Engineer: The target is a carrier domain-containing protein from Rhodobacterales: MTPDNRIAELKKQTAEMLEISESDLEKVNMSDITGYDSMGKINVSLIIEELFEYEIDFDTLDSAEKFSDICNIIVAKG

The starting nanobody, numbered sequentially along its chain, is: QVQLQESGGGLVQAGGSLRLSCAASGTTDGIRVMGWYRQAPGKERELVASILRRGVTKYADSVKGRFTISRDNAKNTVYLQMNSLKPEDTAVYYCAVNRVETGELIIILQYWGQGTQVTVSS

Structure prediction before any mutation:
Amino acid sequence: MTPDNRIAELKKQTAEMLEISESDLEKVNMSDITGYDSMGKINVSLIIEELFEYEIDFDTLDSAEKFSDICNIIVAKG
Amino acid sequence: QVQLQESGGGLVQAGGSLRLSCAASGTTDGIRVMGWYRQAPGKERELVASILRRGVTKYADSVKGRFTISRDNAKNTVYLQMNSLKPEDTAVYYCAVNRVETGELIIILQYWGQGTQVTVSS
């Protein structure tokens, strides 16, 4: 799977797991998503690990304001 | 199917230590996260600590500096070292694991142990 396809898949899987649309996932602050609590963050980290083989640090994950910030962190690693 | 076996709970005086263990058996391939939750009477179950396959950890603020989570991937076993215990730590402690299955979607399955009582007396 290409890097662009993995980012698209991350968005799809994250939106489905958090029970919001992909459009809303791109627009809202992560802190405003009800499902993005302690367990939701663990589950997002699992999706990232499965797609990118990268265990994101939770402090780094917590610092991301938008979903695009998470994607930028992942791209910077590659 | 994952089965979880907890051990190490009990009664301890405040300031004391306990070490919890939880061994996973069954379909253990795909276990990515192992962790501990707790529930005191009349309260909601809360995350205590979790640890990812390669060692990334998360702790509840209330236990940071006192509790240490670790895992042995060869044994599919997670441990919780609990030091400087307080009466507020009294709860049933549950082992939990998240297992990942990959197909058209990434499926995250969560499994729970039966719980072990930790009681901290003043």

Analyst: All structures and binding changes here come from a model's assessment of each variant's interface, so they are computed rather than measured.

Engineer: Do the binder edits R53Y and L105E together do anything to binding?

Analyst: Yes, they are predicted to weaken it, so the starting design remains the current lead. R53 in CDR2 forms a salt bridge with target E49, while L105 in CDR3 grazes target K12, Q13 and E16. The mutant has no reliable modelled placement. Losing the charge pair is a plausible cause, but this mutant cannot separate the edits.

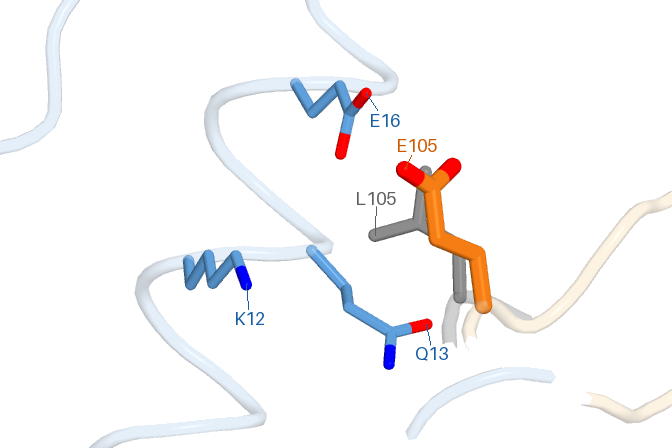
Binder edit L105E near target K12, Q13 and E16, with the old side chain gray, the new one orange and target residues blue. In every panel, a dashed line is a polar contact in that particular model; the text counts only contacts that most of the models share.

Engineer: Is the effect of R54Y with I106L on affinity positive, negative, or null?

Analyst: About null in the prediction, and neither is kept. In CDR2, Y54 retains arginine's contact and backbone hydrogen bond with target E55, and binder V56 gains a backbone bond there too. In CDR3, L106 still meets target I47 and E50 but loses isoleucine's hold on target Q13 and L51. The gains and losses may offset each other.

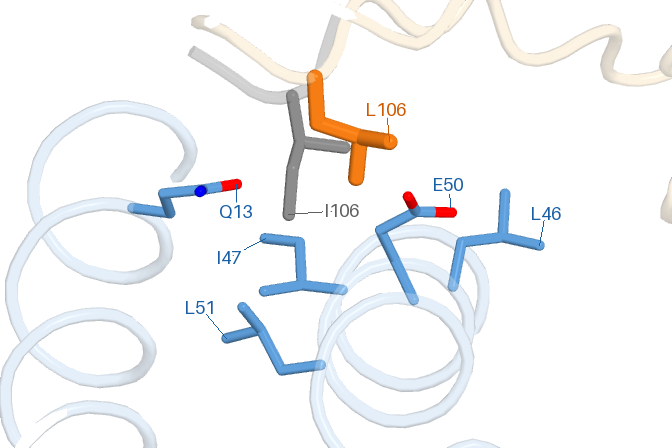
Binder edit I106L with target Q13, L46, I47, E50 and L51.

Engineer: In what direction, if any, would V33I move binding?

Analyst: Downward, by the model, so valine stays. V33 in CDR1 rests against I42 and L46 on a target helix. Isoleucine is also hydrophobic, but its extra carbon may crowd that spot. This is an inference, since the mutant cannot be placed with confidence.

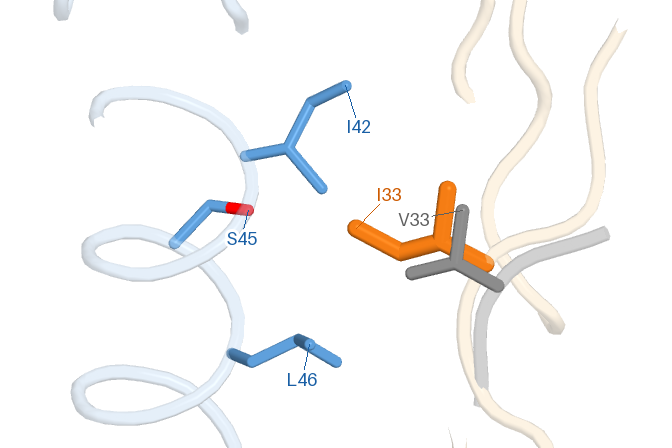
Binder edit V33I with target I42, S45 and L46.

Engineer: Does R53Q on its own change binding at all?

Analyst: Yes, predicted binding weakens, and the edit is dropped. Glutamine can form hydrogen bonds but lacks the charge that pairs R53 with target E49. Its own contacts are uncertain, though the result suggests that the salt bridge matters, as the earlier mutant containing R53Y hints.

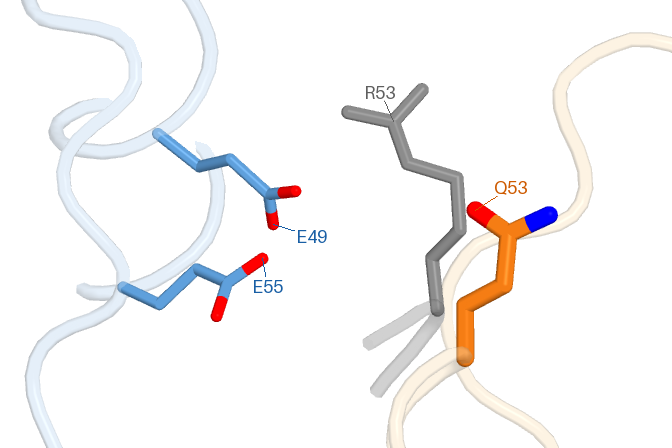
Binder edit R53Q with target E49 and E55.

Engineer: Is I108L positive, negative, or null for affinity?

Analyst: Negative, as computed, so the current lead stands. I108 in CDR3 lies against target N43 and L46, whereas the leucine mutant finds no dependable arrangement. The side chains are equal in size and differ in branching, so shape probably matters at this spot on the helix.

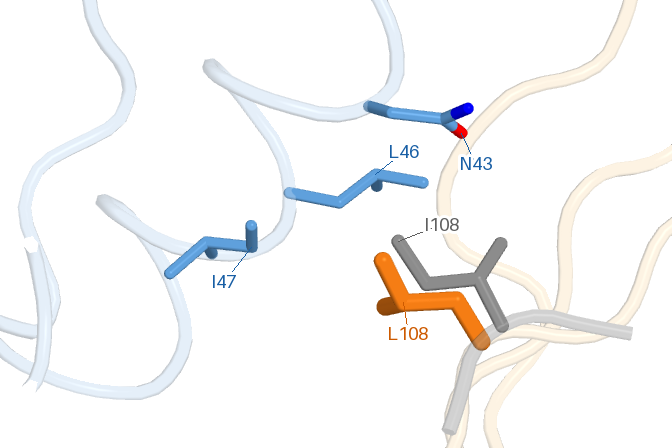
Binder edit I108L with target N43, L46 and I47.

Engineer: Which way, if any, would G55L move binding?

Analyst: Downward in the prediction, and glycine is retained. Binder G55 in CDR2 only brushes target E55, and the mutant's contacts cannot be trusted. Glycine allows backbone angles that other residues resist, so leucine may strain the loop or simply lack room.

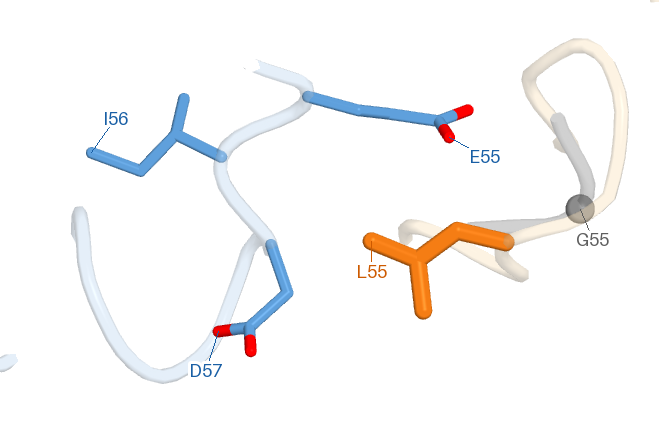
Binder edit G55L with target E55, I56 and D57.

Engineer: Does V100I do anything to binding?

Analyst: Not really, it is predicted to be neutral and is not kept. V100 in CDR3 touches target L46 and E50, while isoleucine keeps only L46. The extra carbon appears to find nothing useful to fill.

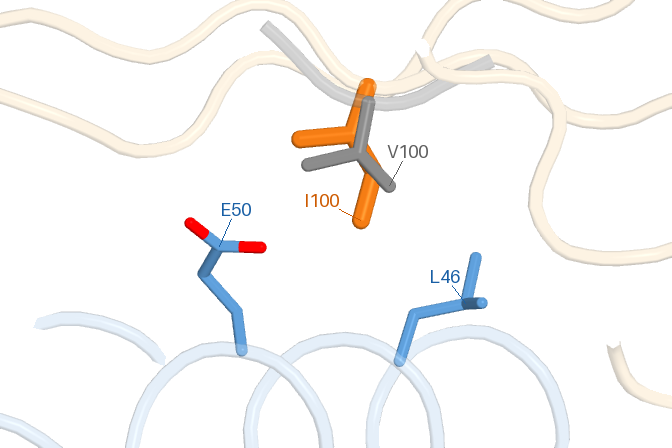
Binder edit V100I with target L46 and E50.

Engineer: Is the effect of K58L positive, negative, or null?

Analyst: Positive for predicted affinity, and this mutant becomes the current lead. Binder K58 in CDR2 leans on target F58. Leucine keeps that contact and also reaches target I42, so a nonpolar side chain seems better suited to this hydrophobic patch than a charged one. Elsewhere, binder V56 gains a backbone hydrogen bond to target E55, and binder V100 loses touch with target E50.

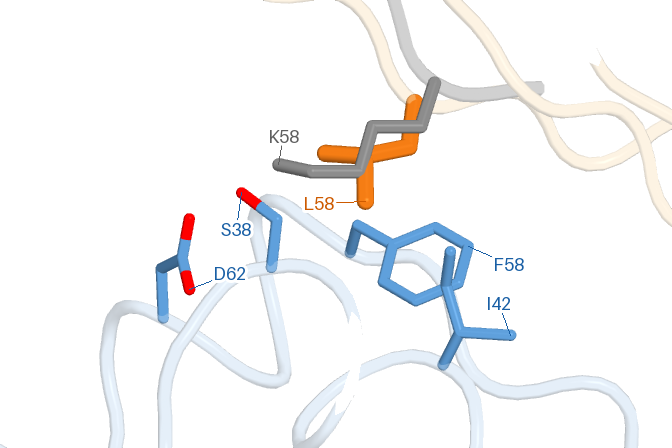
Binder edit K58L with target S38, I42, F58 and D62.

Engineer: In what direction would T57M take binding from there?

Analyst: No direction; modelled binding stays put, and threonine remains. Either residue at this CDR2 position only skims target F58. Binder W112 picks up a contact with target M39, with no evident benefit.

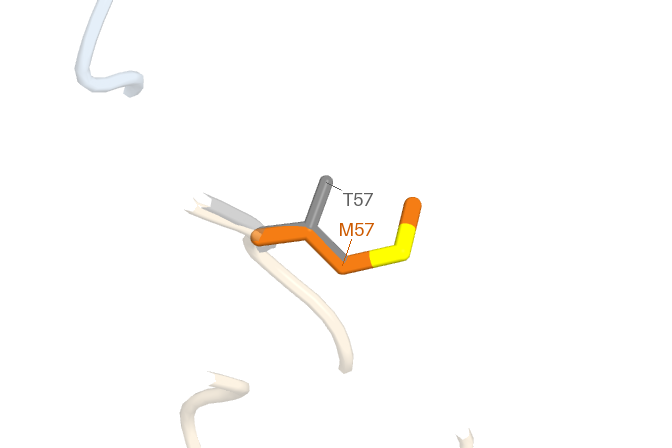
Binder edit T57M, with no target residue close enough to be drawn.

Engineer: Do R32G and I108F together affect binding?

Analyst: Yes, they are predicted to weaken it greatly, and both are discarded. R32 in CDR1 lies on target L46 and forms a salt bridge with target E50, while binder I108 meets target N43 and L46. The mutant yields no credible complex. Glycine removes a charged side chain and phenylalanine adds bulk where even leucine fares poorly, so either could contribute.

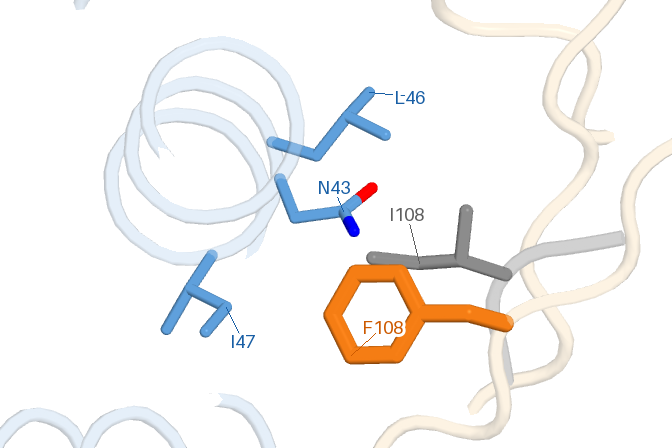
Binder edit I108F with target N43, L46 and I47.

Engineer: Is V33A positive, negative, or null for affinity?

Analyst: Strongly positive in the prediction, so it joins K58L in the current lead. Alanine keeps valine's contact with target L46 and gives up target I42, which binder S50 now touches. Binder R53 gains a backbone hydrogen bond to target E55, and binder W112 meets target M39. With isoleucine worse and alanine much better, a small residue here probably lets the surrounding surface settle closer.

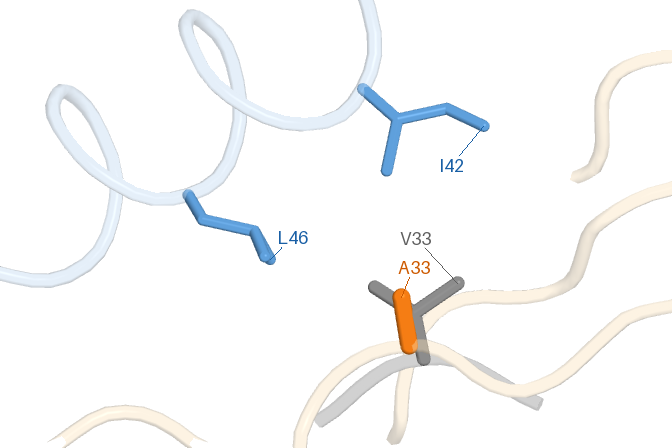
Binder edit V33A with target I42 and L46.

Engineer: Where, if anywhere, would L52Y move binding?

Analyst: Sharply downward, as modelled, so leucine stays. L52 in CDR2 sits against target E55 and F58. Tyrosine instead contacts target S45 and L46, with a hydrogen bond to S45. Binder V56 trades target F58 for D57, binder S50 leaves target I42, and binder R53 loses its backbone bond to target E55. The larger ring seems to displace CDR2 at a cost its new bond cannot repay.

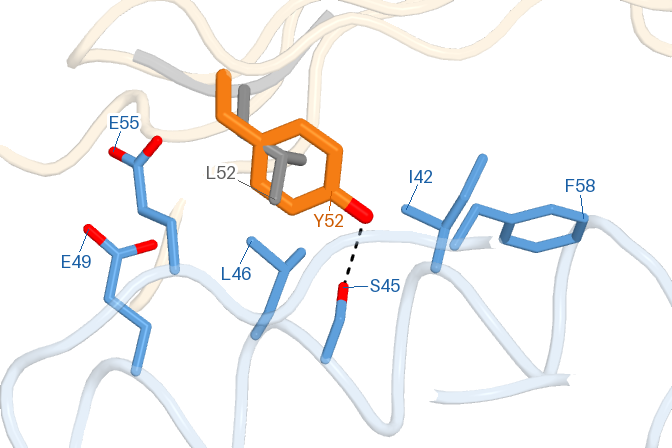
Binder edit L52Y with target I42, S45, L46, E49, E55 and F58.

Engineer: Does I106P do anything to binding?

Analyst: Yes, predicted binding falls a long way, and the edit is dropped. Binder I106 nestles among target Q13, I47, E50 and L51, with a backbone hydrogen bond to Q13. Proline, which has no backbone amide hydrogen, loses that bond and the hydrophobic contacts with target I47 and L51. Hydrogen bonds from binder T102 to target E50 and binder R53 to target E55 also go. New contacts from binder L105 to target E9 and binder I108 to target I47 apparently cannot compensate.

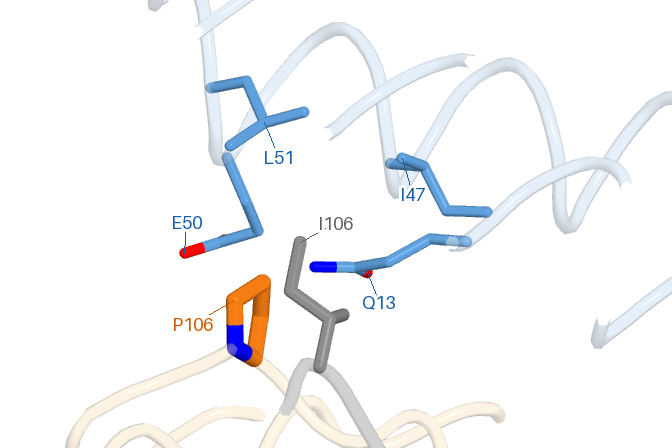
Binder edit I106P with target Q13, I47, E50 and L51.

Engineer: Is the combined effect of G30R and V56A positive, negative, or null?

Analyst: Positive for computed affinity, and both enter the current lead. G30 in CDR1 has no steady partner, whereas arginine forms a salt bridge with target E50. In CDR2, A56 keeps valine's backbone bond to target E55 and its contacts with target E55 and F58. Binder L58 gains target S38, although binder R32 eases off target L46, binder N98 loses its hydrogen bond to target N43, and binder W112 leaves target M39. The new charge pair is an appealing explanation, but neither edit is tested alone.

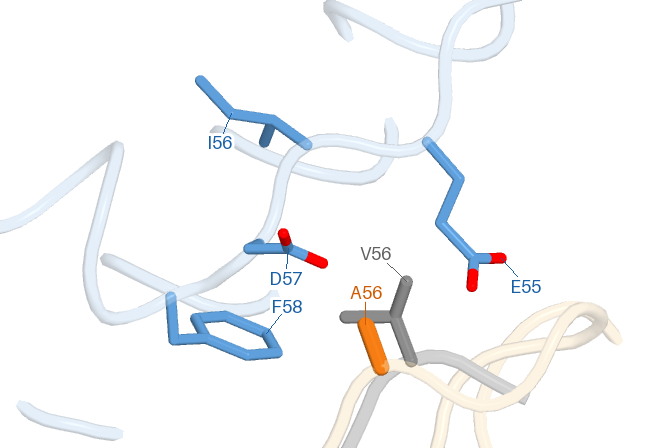
Binder edit V56A with target E55, I56, D57 and F58.

Engineer: In what direction, if any, would R32S with N98V move binding?

Analyst: Downward, by the model, so neither is kept. Binder R32 now only grazes target L46 and E49, and serine makes fuller contact with L46. In CDR3, V98 touches target L46 as asparagine does. Binder W112 regains target M39, but binder I106 loses target I47 and binder I108 loses target L46. Looser CDR3 packing may explain the decline, though either edit could cause it.

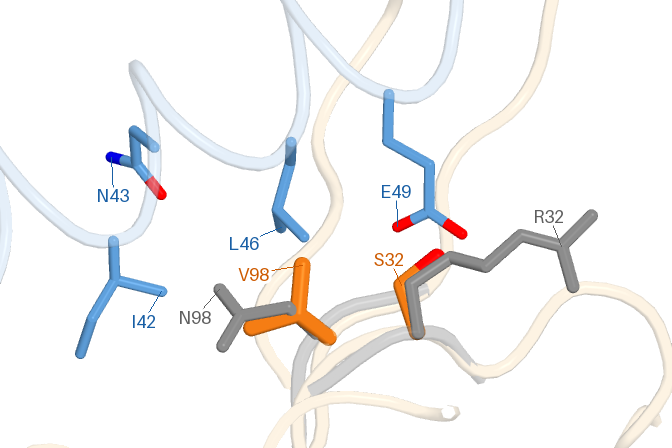
Binder edits N98V and R32S with target I42, N43, L46 and E49.

Engineer: Does T102N change binding at all?

Analyst: Not really, the prediction is neutral and threonine stays. Both residues hydrogen bond from CDR3 to target E50, and asparagine also rests against it. Either small polar side chain seems able to do the job.

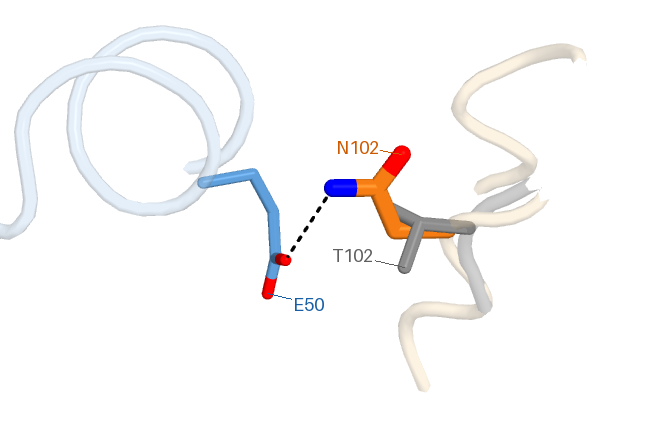
Binder edit T102N with target E50.

Engineer: Are R54H and N98L together positive, negative, or null for affinity?

Analyst: Strongly negative, as predicted, and the current lead is unchanged. H54 still touches target E55 but lacks arginine's backbone bond to it. L98 keeps target L46 and adds M39, and binder R32 returns to target L46. However, binder L52 loses contact with target E55, binder R53 loses its backbone bond there, and binder T102 loses its bond to target E50. The eroded hydrogen bonding probably outweighs the added packing, with neither edit isolated as the cause.

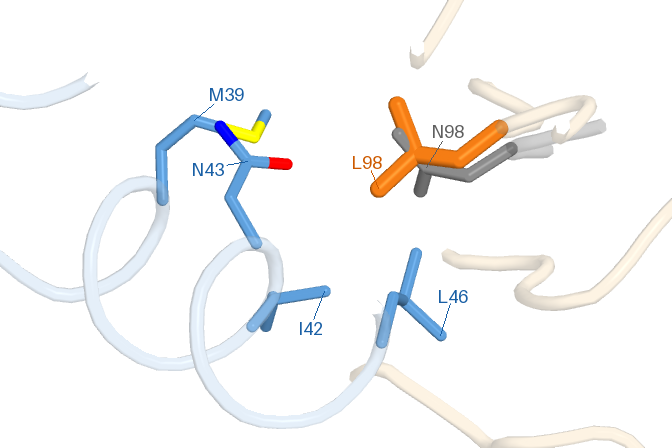
Binder edit N98L with target M39, I42, N43 and L46.

Engineer: Which way would E104S move binding?

Analyst: Neither way; predicted binding is about the same, and the edit is not kept. Glutamate and serine at this CDR3 position both make only glancing contact with target E9 and Q13, so the charge seems too peripheral to matter.

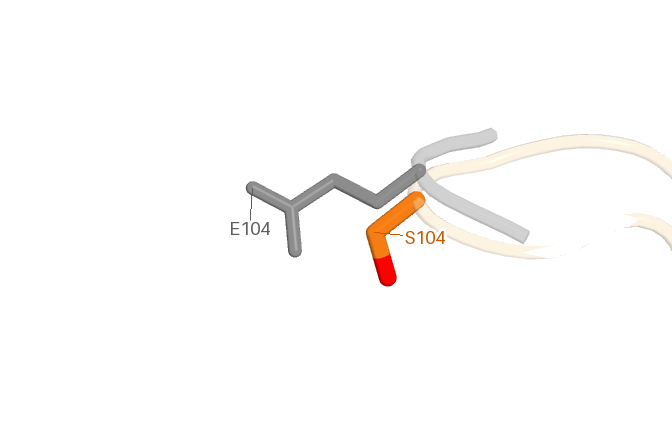
Binder edit E104S, with no target residue close enough to be drawn.

Engineer: Do A56L and T102V together do anything to binding?

Analyst: Yes, they weaken it greatly in the model, and both are dropped. L56 keeps alanine's contacts with target E55 and F58 and adds D57, but the backbone bonds to target E55 from binder positions 53, 55 and 56 disappear. V102 touches target E50 without the hydroxyl that lets threonine bond to it. Binder L58 also loses target S38. Binder N98, I108 and W112 gain interactions with target N43, I47 and M39, respectively, seemingly too little to offset the lost bonds. Each edit's share is unknown.

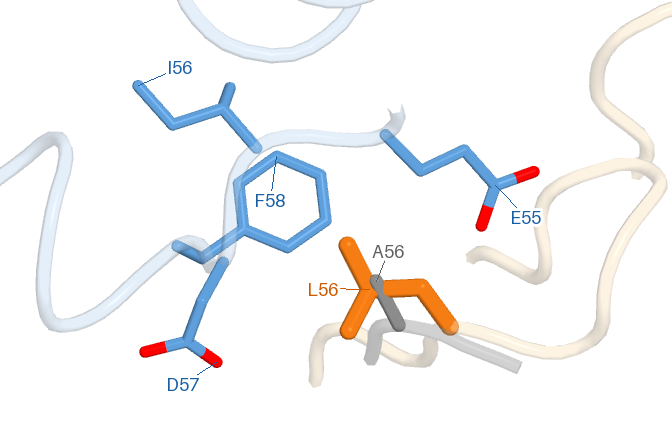
Binder edit A56L with target E55, I56, D57 and F58.

Engineer: Which design comes out best overall?

Analyst: The one carrying G30R, V33A, V56A and K58L. It is predicted to bind far better than the start, with a confidently modelled interface. Its sequence is: QVQLQESGGGLVQAGGSLRLSCAASGTTDRIRAMGWYRQAPGKERELVASILRRGATLYADSVKGRFTISRDNAKNTVYLQMNSLKPEDTAVYYCAVNRVETGELIIILQYWGQGTQVTVSS

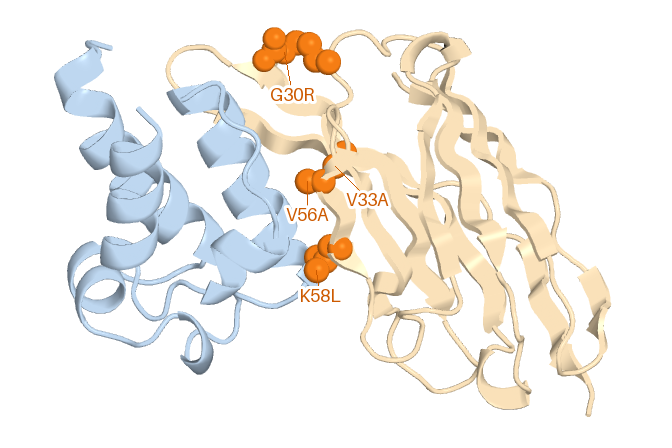
The whole final complex, with the target pale blue, the binder pale orange and side chains that differ from the start as orange spheres.

Engineer: What does this target want from a binder?

Analyst: The predictions favor closely fitted nonpolar side chains over target I42, L46 and F58: alanine at binder position 33 and leucine at 52 and 58. In CDR3 they favor isoleucine at 108 against target N43 and L46, and isoleucine at 106 against target Q13, I47, E50 and L51, though leucine at 106 is tolerated alongside R54Y. Binder framework residues Y37 and L47 extend the interface over target S38, M39 and I42.

For the acidic residues, they favor binder R53 opposite target E49 and a hydrogen-bonding threonine or asparagine at binder 102 opposite target E50. Binder R30 also pairs with that glutamate, although its benefit is seen only together with V56A. Target E55 is held by backbone hydrogen bonds along binder 53 to 56, where the best design has glycine at 55 and alanine at 56.

The predictions disfavor extra bulk at binder 33, 52 and 55, proline at 106, different branching at 108 and loss of the charge at 53. Leucine at 56 and hydrophobic replacements at 98 or 102 are suspect too, though they appear only in paired edits. Above all, they disfavor gaining local contacts at the expense of the backbone bonds between CDR2 and target E55.